A histidine on one helix of catalase from Betaproteobacteria lies beside an exposed strand edge, and together they mark the site addressed here by a 79-residue minibinder. All structures and outcomes below are computed predictions, and none has been measured.

Target sequence: MGIGAIQSSSTYAPQASAPARSATRSESTQAAQLQYSPEDQAKIDQLKTRDLKVRQHEQAHLAAAGSLATSGATYTYQRGPDGVNYAVGGEVNIDTSPGRTPEETIAKARQVQAAALAPADPSGQDRSVAASAGQMALQAQAEISAKQQQVQRGYDLSEKQSTIDILA

Starting binder sequence: SDAEEAVDELKRRAIRVIRRIGELMQEAGFPTIVILNFEPDEDSTVEDMQRFFLETLKDNPELLRMAERAIREEEEAQQ

Folding the sequences together gives this model.
């Protein structure tokens, strides 16, 4: 009894184009250069390199900022001769508000410092942000020291008041 | 080269604007810092730099006003 449903092996004759990959890589590079003038192709290559640098820079800030990042990266673009938009700059927003306590503020300041300096080539602003975060930490430490002194004075006054009440 | 010098000058101008925006934010007690990164090339113009700041900050009206002020002050310093 013949089971005639041999058509289930319809894997016959797939249209593979594997040979085009090797030739396509070489020819695509030449074709891209032939499609654009040498000046335009050089500009495209320059824009691609800058785009990668900009994106890597902003992603480094975001990764180090963690939950202090209030948004993702925002990019500003330049349109290339190929009609493609390439990042020329970006921005990242980081929460630098004081914490609920001076101890929380110090922790935030240290994380802001790390986020600002996270890229491989920190900008002048990145270094300035890190320095400002350092000052924020110093101010918060001064608040802790002052608060400890006030608590000690309050404790001292309360002890004297308790002693007086006992004597009275 | 003249092209490298022009890019370097544009970078210095951008840094002055960024620094001024940061000063205005600190003065206003802003709860966030905006880390700005502008990467000029030899084809970049002053107009491109200024547009970068305005486009990047356009969604926050107070930051946009700070950018406009910083740009204006930086232009006046060039005069």
């Amino acid at each position: 009894m013949g089971i005639g449903a041999i058509q289930s092996s319809s894997t016959y004759a797939p249209q593979a184009s594997a040979p085009a990959r090797s030739a396509t890589r070489s020819e695509s590079t030449q074709a891209a250069q032939l499609q654009y003038s040498p000046e335009d192709q050089a500009k495209i290559d320059q824009l691609k390199t800058r785009d990668l640098k900009v994106r890597q820079h902003e992603q480094a800030h975001l990764a180090a900022a963690g939950s202090l990042a209030t948004s993702g990266a925002t990019y500003t673009y330049q349109r290339g001769p190929d009609g493609v938009n390439y990042a020329v700059g970006g921005e990242v927003n980081i929460d630098t508000s004081p914490g609920r306590t001076p101890e929380e503020t110090i922790a935030k300041a240290r994380q802001v410092q790390a986020a600002a300096l996270a890229p491989a080539d920190p900008s002048g602003q990145d270094r300035s942000v890190a320095a400002s975060a350092g000052q924020m930490a110093l101010q918060a430490q001064a608040e802790i020291s002052a608060k400890q002194q006030q608590v000690q004075r309050g404790y001292d006054l309360s002890e004297k008041q308790s002693t007086i009440d006992i004597l009275a | 080269s003249d092209a490298e010098e022009a890019v370097d000058e544009l970078k210095r101008r951008a840094i002055r604007v960024i620094r001024r925006i940061g000063e205005l934010m600190q003065e206003a007690g802003f709860p966030t810092i905006v880390i700005l990164n502008f990467e000029p090339d030899e084809d970049s113009t002053v107009e491109d730099m200024q547009r970068f700041f305005l486009e990047t900050l356009k969604d926050n009206p107070e930051l946009l006003r700070m950018a406009e002020r910083a740009i204006r002050e930086e232009e006046e310093a060039q005069q």

In the starting complex, a binder strand pairs with the target backbone along Val88 to Ile94, setting binder Ile35 against that histidine, His61. Binder Glu39, Asp41 and Asp43 meet a basic patch formed by target Lys43, Arg50 and Lys53. Each candidate mutates the best binder so far, termed the parent sequence, and is compared with it.

Once Pro40Leu is introduced, predicted binding becomes far weaker. The loop proline only grazes target Arg50, yet with leucine the binder cannot be placed reliably. That slight contact does not explain the loss, although proline may hold its acidic neighbours in position.

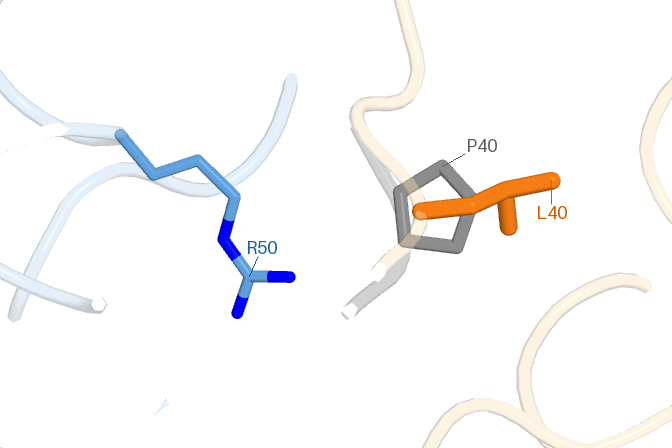
Pro40Leu is shown near target Arg50, with the old side chain gray, the new one orange and the target residue blue. The close-ups each come from a single predicted structure, whose polar contacts are dashed; only those that persist from model to model count as bonds in the text.

Against the parent sequence, Pro31Asn with Ile35Val and Leu36Thr likely loses heavily on binding. Binder Pro31 makes backbone hydrogen bonds to target Thr96 and Ser97, binder Ile35 rests on target His61, Ile94 and Val129, and binder Leu36 makes little contact. No dependable complex emerges. Valine may underfill the isoleucine site, but its effect is not isolated.

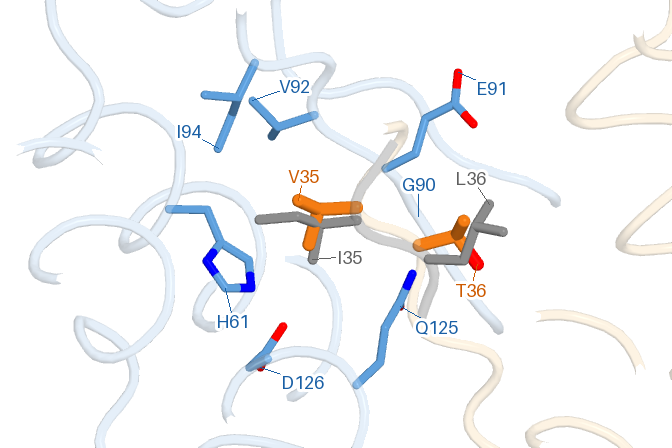
Ile35Val and Leu36Thr are shown with target His61, Glu91, Val92, Ile94 and Gln125.

The candidate carrying Pro31Leu and Ile35Ser is predicted to bind far more loosely than the parent sequence. Its position on the target is again unresolved. Serine would withdraw nonpolar surface from target His61 and Ile94, while losing proline may loosen the loop beside target Thr96.

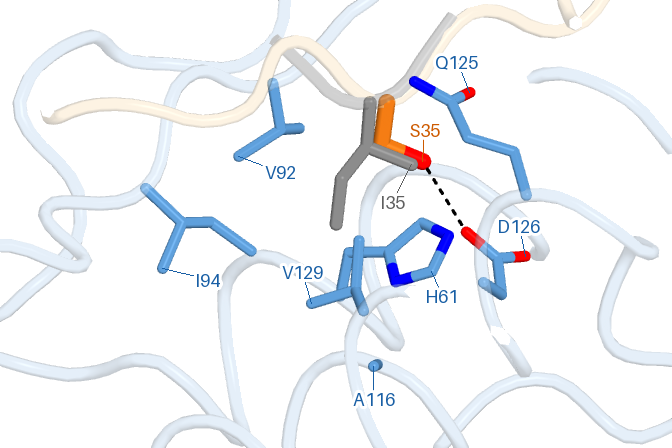
Ile35Ser is shown among target His61, Val92, Ile94 and Val129.

Arg19Glu, Gly22Glu and Glu42Val together rate as a predicted winner for binding, and all three are carried forward. Binder position 19 has no stable contact before or after, the new Glu22 brushes target Gln125, Ser128 and Val129, and position 42 gives up a faint contact with target Gln46. These contacts explain little, though replacing glycine may steady the binder's first helix.

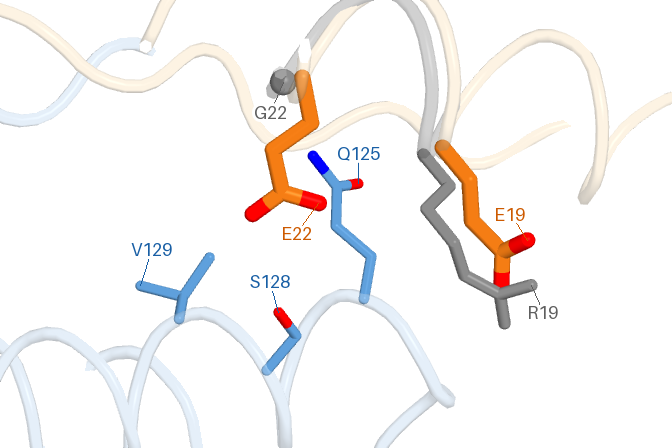
Gly22Glu and Arg19Glu are shown with target Gln125, Ser128 and Val129.

Built from this new parent sequence, the Val34Ser and Ile35His candidate is expected to be much the weaker binder. Serine keeps contact with target Glu91 and hydrogen bonds to it and to Asn93. Histidine bonds to target His61 and Asp126 but loses the packing against Ile94. The added polar bonds apparently cannot repay the loss of nonpolar contact.

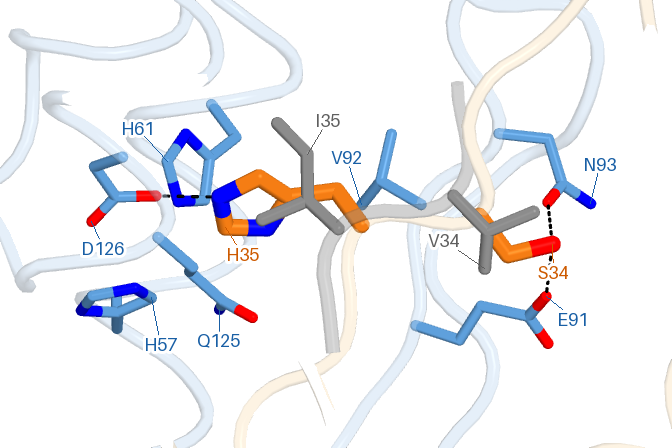
Ile35His and Val34Ser are shown with target His61, Glu91, Asn93 and Asp126.

In the modelled complex, Phe30Ile with Phe52Ser binds far less favorably than the parent sequence. Binder Phe30 has no lasting target contact, whereas Phe52, on the second helix, covers target Thr76, Gly89 and Gly90. The candidate has no reliable binding mode. Glycines leave a flat surface that plausibly suits a ring better than serine, although either mutation could also disturb the fold.

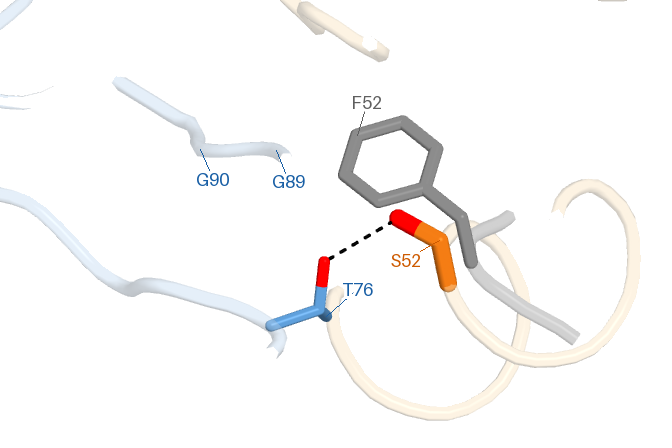
Phe52Ser is shown over target Thr76, Gly89 and Gly90.

Once Ile15Asp is introduced, the design is predicted to bind more tightly, and it becomes the parent sequence. Neither side chain touches the target steadily from this first-helix position. Elsewhere, binder Glu22 now packs and hydrogen bonds with target Gln125, and binder Ile35 reaches target Val92, suggesting an indirect gain through the seating of the helix.

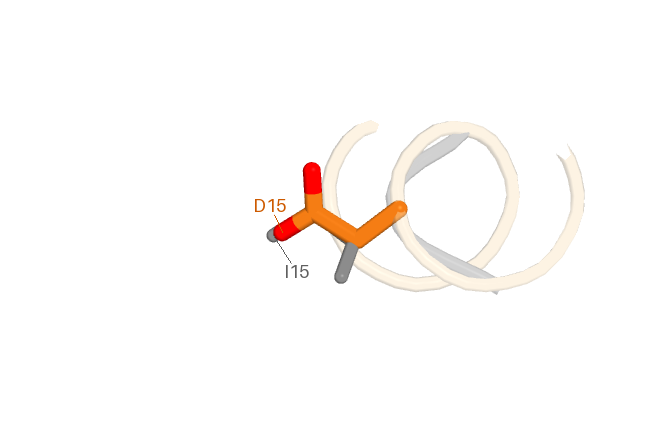
Ile15Asp is shown with no target residue close enough to draw.

Against the parent sequence, Asp41Arg likely loses on binding. The loop aspartate forms salt bridges with target Lys43 and Arg50. Arginine hydrogen bonds to target Gln46 and leans on Leu47, but forfeits both bridges and puts a positive charge beside target Arg50. Charge complementarity appears to outweigh the extra packing.

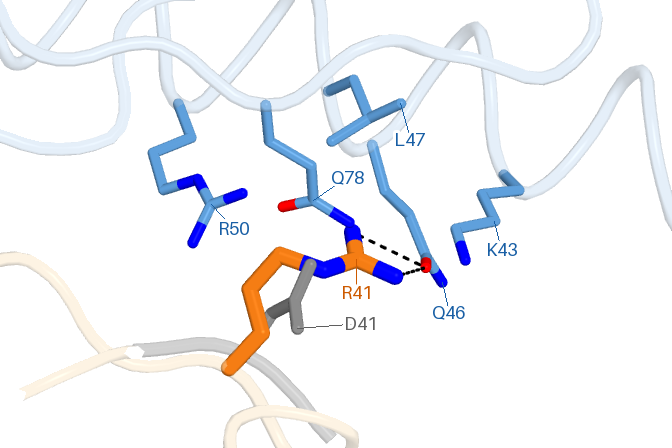
Asp41Arg is shown with target Lys43, Gln46, Leu47 and Arg50.

Ile18Gln with Asn37Glu gives a binder that is computed to be looser than the parent sequence. Binder position 18 keeps its contact with target Gln125. On the strand, position 37 exchanges a hydrogen bond to target Glu58 for one to His57 and brings negative charge near target Asp126. Repulsion is a plausible cause, but binder Glu22 also loses its bond to target Gln125, and neither mutation is tested alone.

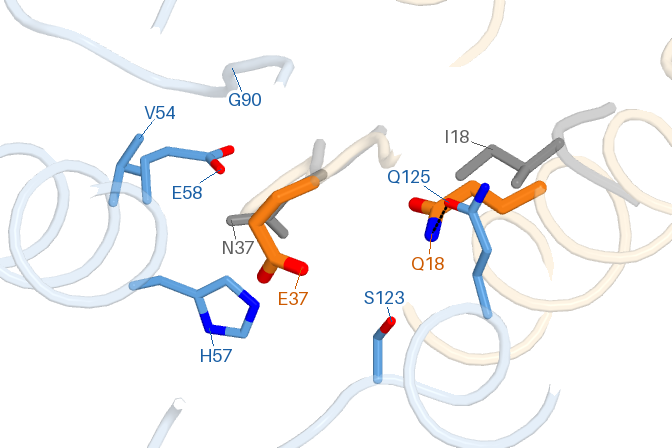
Asn37Glu and Ile18Gln are shown with target His57, Glu58 and Gln125.

Ile33Val rates as roughly neutral for predicted binding and is not retained. Valine preserves the backbone bond to target Ile94 and the packing on target Thr96 and Val129. Packing against target Ile94 lapses, as do the contacts of binder Glu22 with target Gln125, but a smaller branched residue seems adequate here.

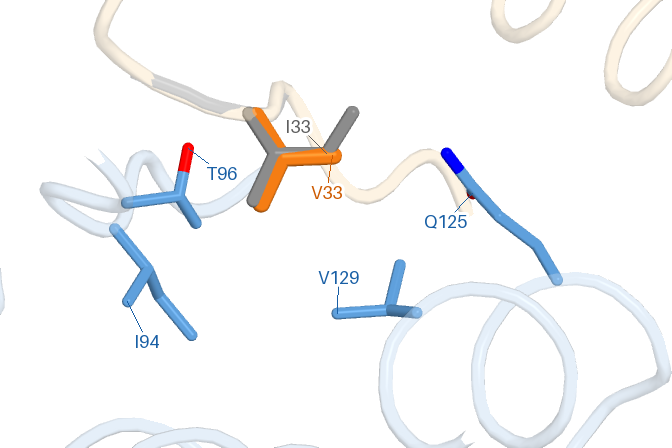
Ile33Val is shown with target Ile94, Thr96 and Val129.

The Ile35Tyr and Asp43Asn candidate, built from the same parent sequence, is predicted to be by far the weaker binder. Tyrosine keeps the isoleucine's contacts and extends to target Ala116, Gln125, Asp126 and Val129. Meanwhile, target Lys43 loses its salt bridges to binder positions 41 and 43. Crowding by the ring, the lost charge pairing or both may be responsible.

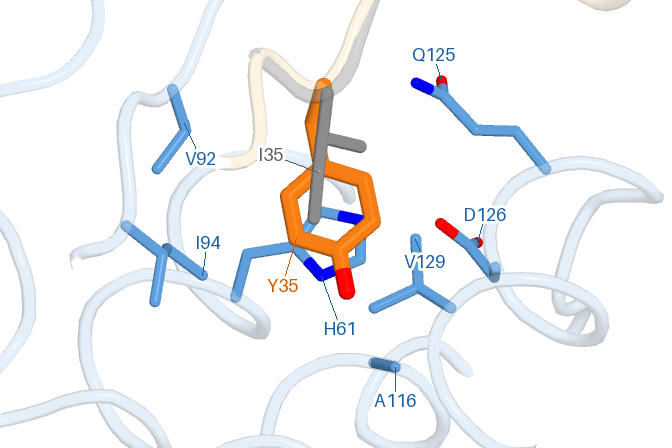
Ile35Tyr is shown among target His61, Ile94, Ala116, Asp126 and Val129.

In the modelled complex, Ile33Trp with Val34Gln binds less favorably than the parent sequence. Tryptophan reaches target Ser132 but no longer packs against Ile94, and glutamine trades packing on target Glu91 for a hydrogen bond to Asn93. Compact branched residues, which favor strand geometry, may fit this stretch better.

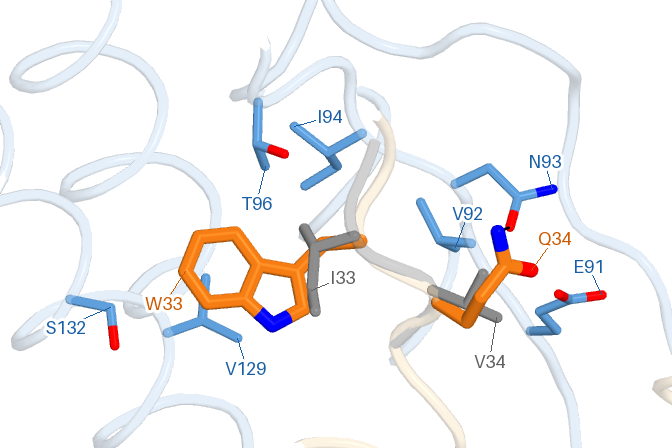
Ile33Trp and Val34Gln are shown with target Glu91, Asn93, Ile94 and Ser132.

Once Ile33Tyr, Glu39Lys and Asp41Ser are introduced, expected binding becomes far weaker, and no trustworthy placement remains. In the parent sequence, Glu39 pairs with target Lys53, and Asp41 with target Lys43 and Arg50. Reversing one charge and removing the other probably spoils this match, while tyrosine may fit poorly beside target Ile94.

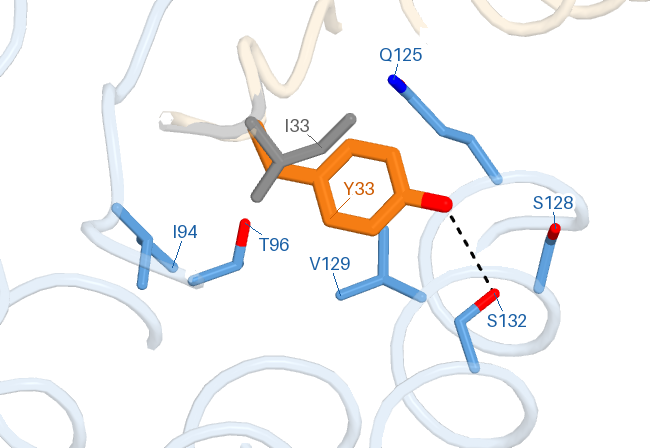
Ile33Tyr is shown with target Ile94, Thr96, Val129 and Ser132.

Against the parent sequence, Ile35Val with Phe38Lys and Glu39His likely loses on binding by a wide margin. The bound arrangement is uncertain. Valine shortens the side chain facing target His61, histidine removes the acid paired with target Lys53, and lysine replaces a ring that only skims target Val88 and Gly89. Any of these could contribute.

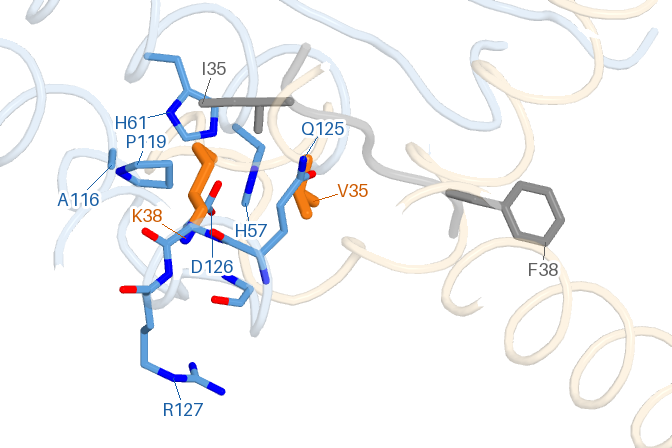
Ile35Val and Phe38Lys are shown with the candidate laid onto the earlier design's pose, near target His57, His61, Gln125 and Asp126.

Ile18Ala with Val42Glu is predicted to bind more tightly than the parent sequence, and both mutations are carried forward. Alanine still touches target Gln125, and the restored glutamate only brushes target Gln46. Binder Asp15 now hydrogen bonds to the backbone of target Gly124 and, with binder Glu19, packs against it, although binder Glu22 loses its bond to target Gln125. The smaller residue may let the helix approach more closely, but the two mutations are not separated.

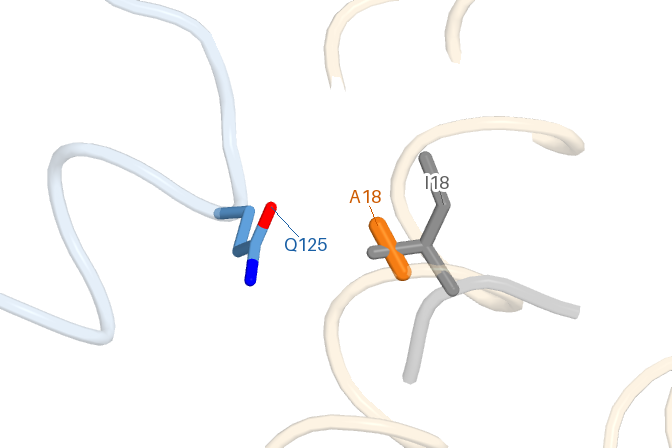
Ile18Ala is shown beside target Gln125.

Glu42Pro rates as about neutral for predicted binding and is not adopted. Both residues make only glancing contact with target Gln46, consistent with a tolerant loop position, though binder Ile35 loses contact with target Val129.

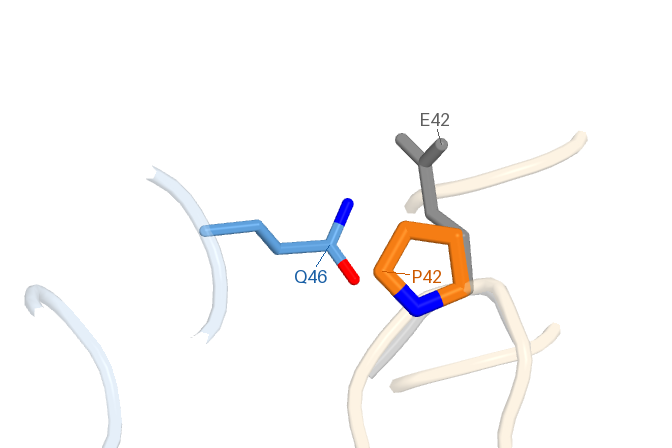
Glu42Pro is shown beside target Gln46.

The best design overall carries Ile15Asp, Ile18Ala, Arg19Glu and Gly22Glu. It is predicted to bind far better than the starting sequence, with a confidently modelled interface.

Final binder sequence: SDAEEAVDELKRRADRVAERIEELMQEAGFPTIVILNFEPDEDSTVEDMQRFFLETLKDNPELLRMAERAIREEEEAQQ

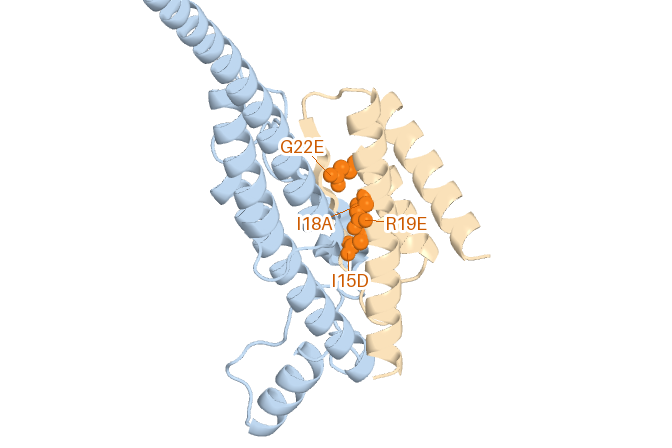
The whole final complex is shown with the target pale blue, the binder pale orange and the side chains that differ from the start as orange spheres.

The predictions favor a binder strand paired with the target's exposed edge and carrying compact nonpolar residues: isoleucine or valine at 33, valine at 34 and isoleucine at 35, against target His61 and Ile94. They also favor binder Asn37 beside target Glu58, Phe52 over the target's glycine pair, and acids at 39, 41 and 43 facing the basic patch, with Pro40 retained. On the binder's first helix, the preferred combination is a small residue at 18 with acids at 15, 19 and 22, along target Gly124 to Val129. The predictions argue against leucine at 40 and positive charge facing the basic patch. On the evidence of combined mutations only, they also disfavor large rings at 33, an acid at 37, and smaller, polar or aromatic replacements for Ile35.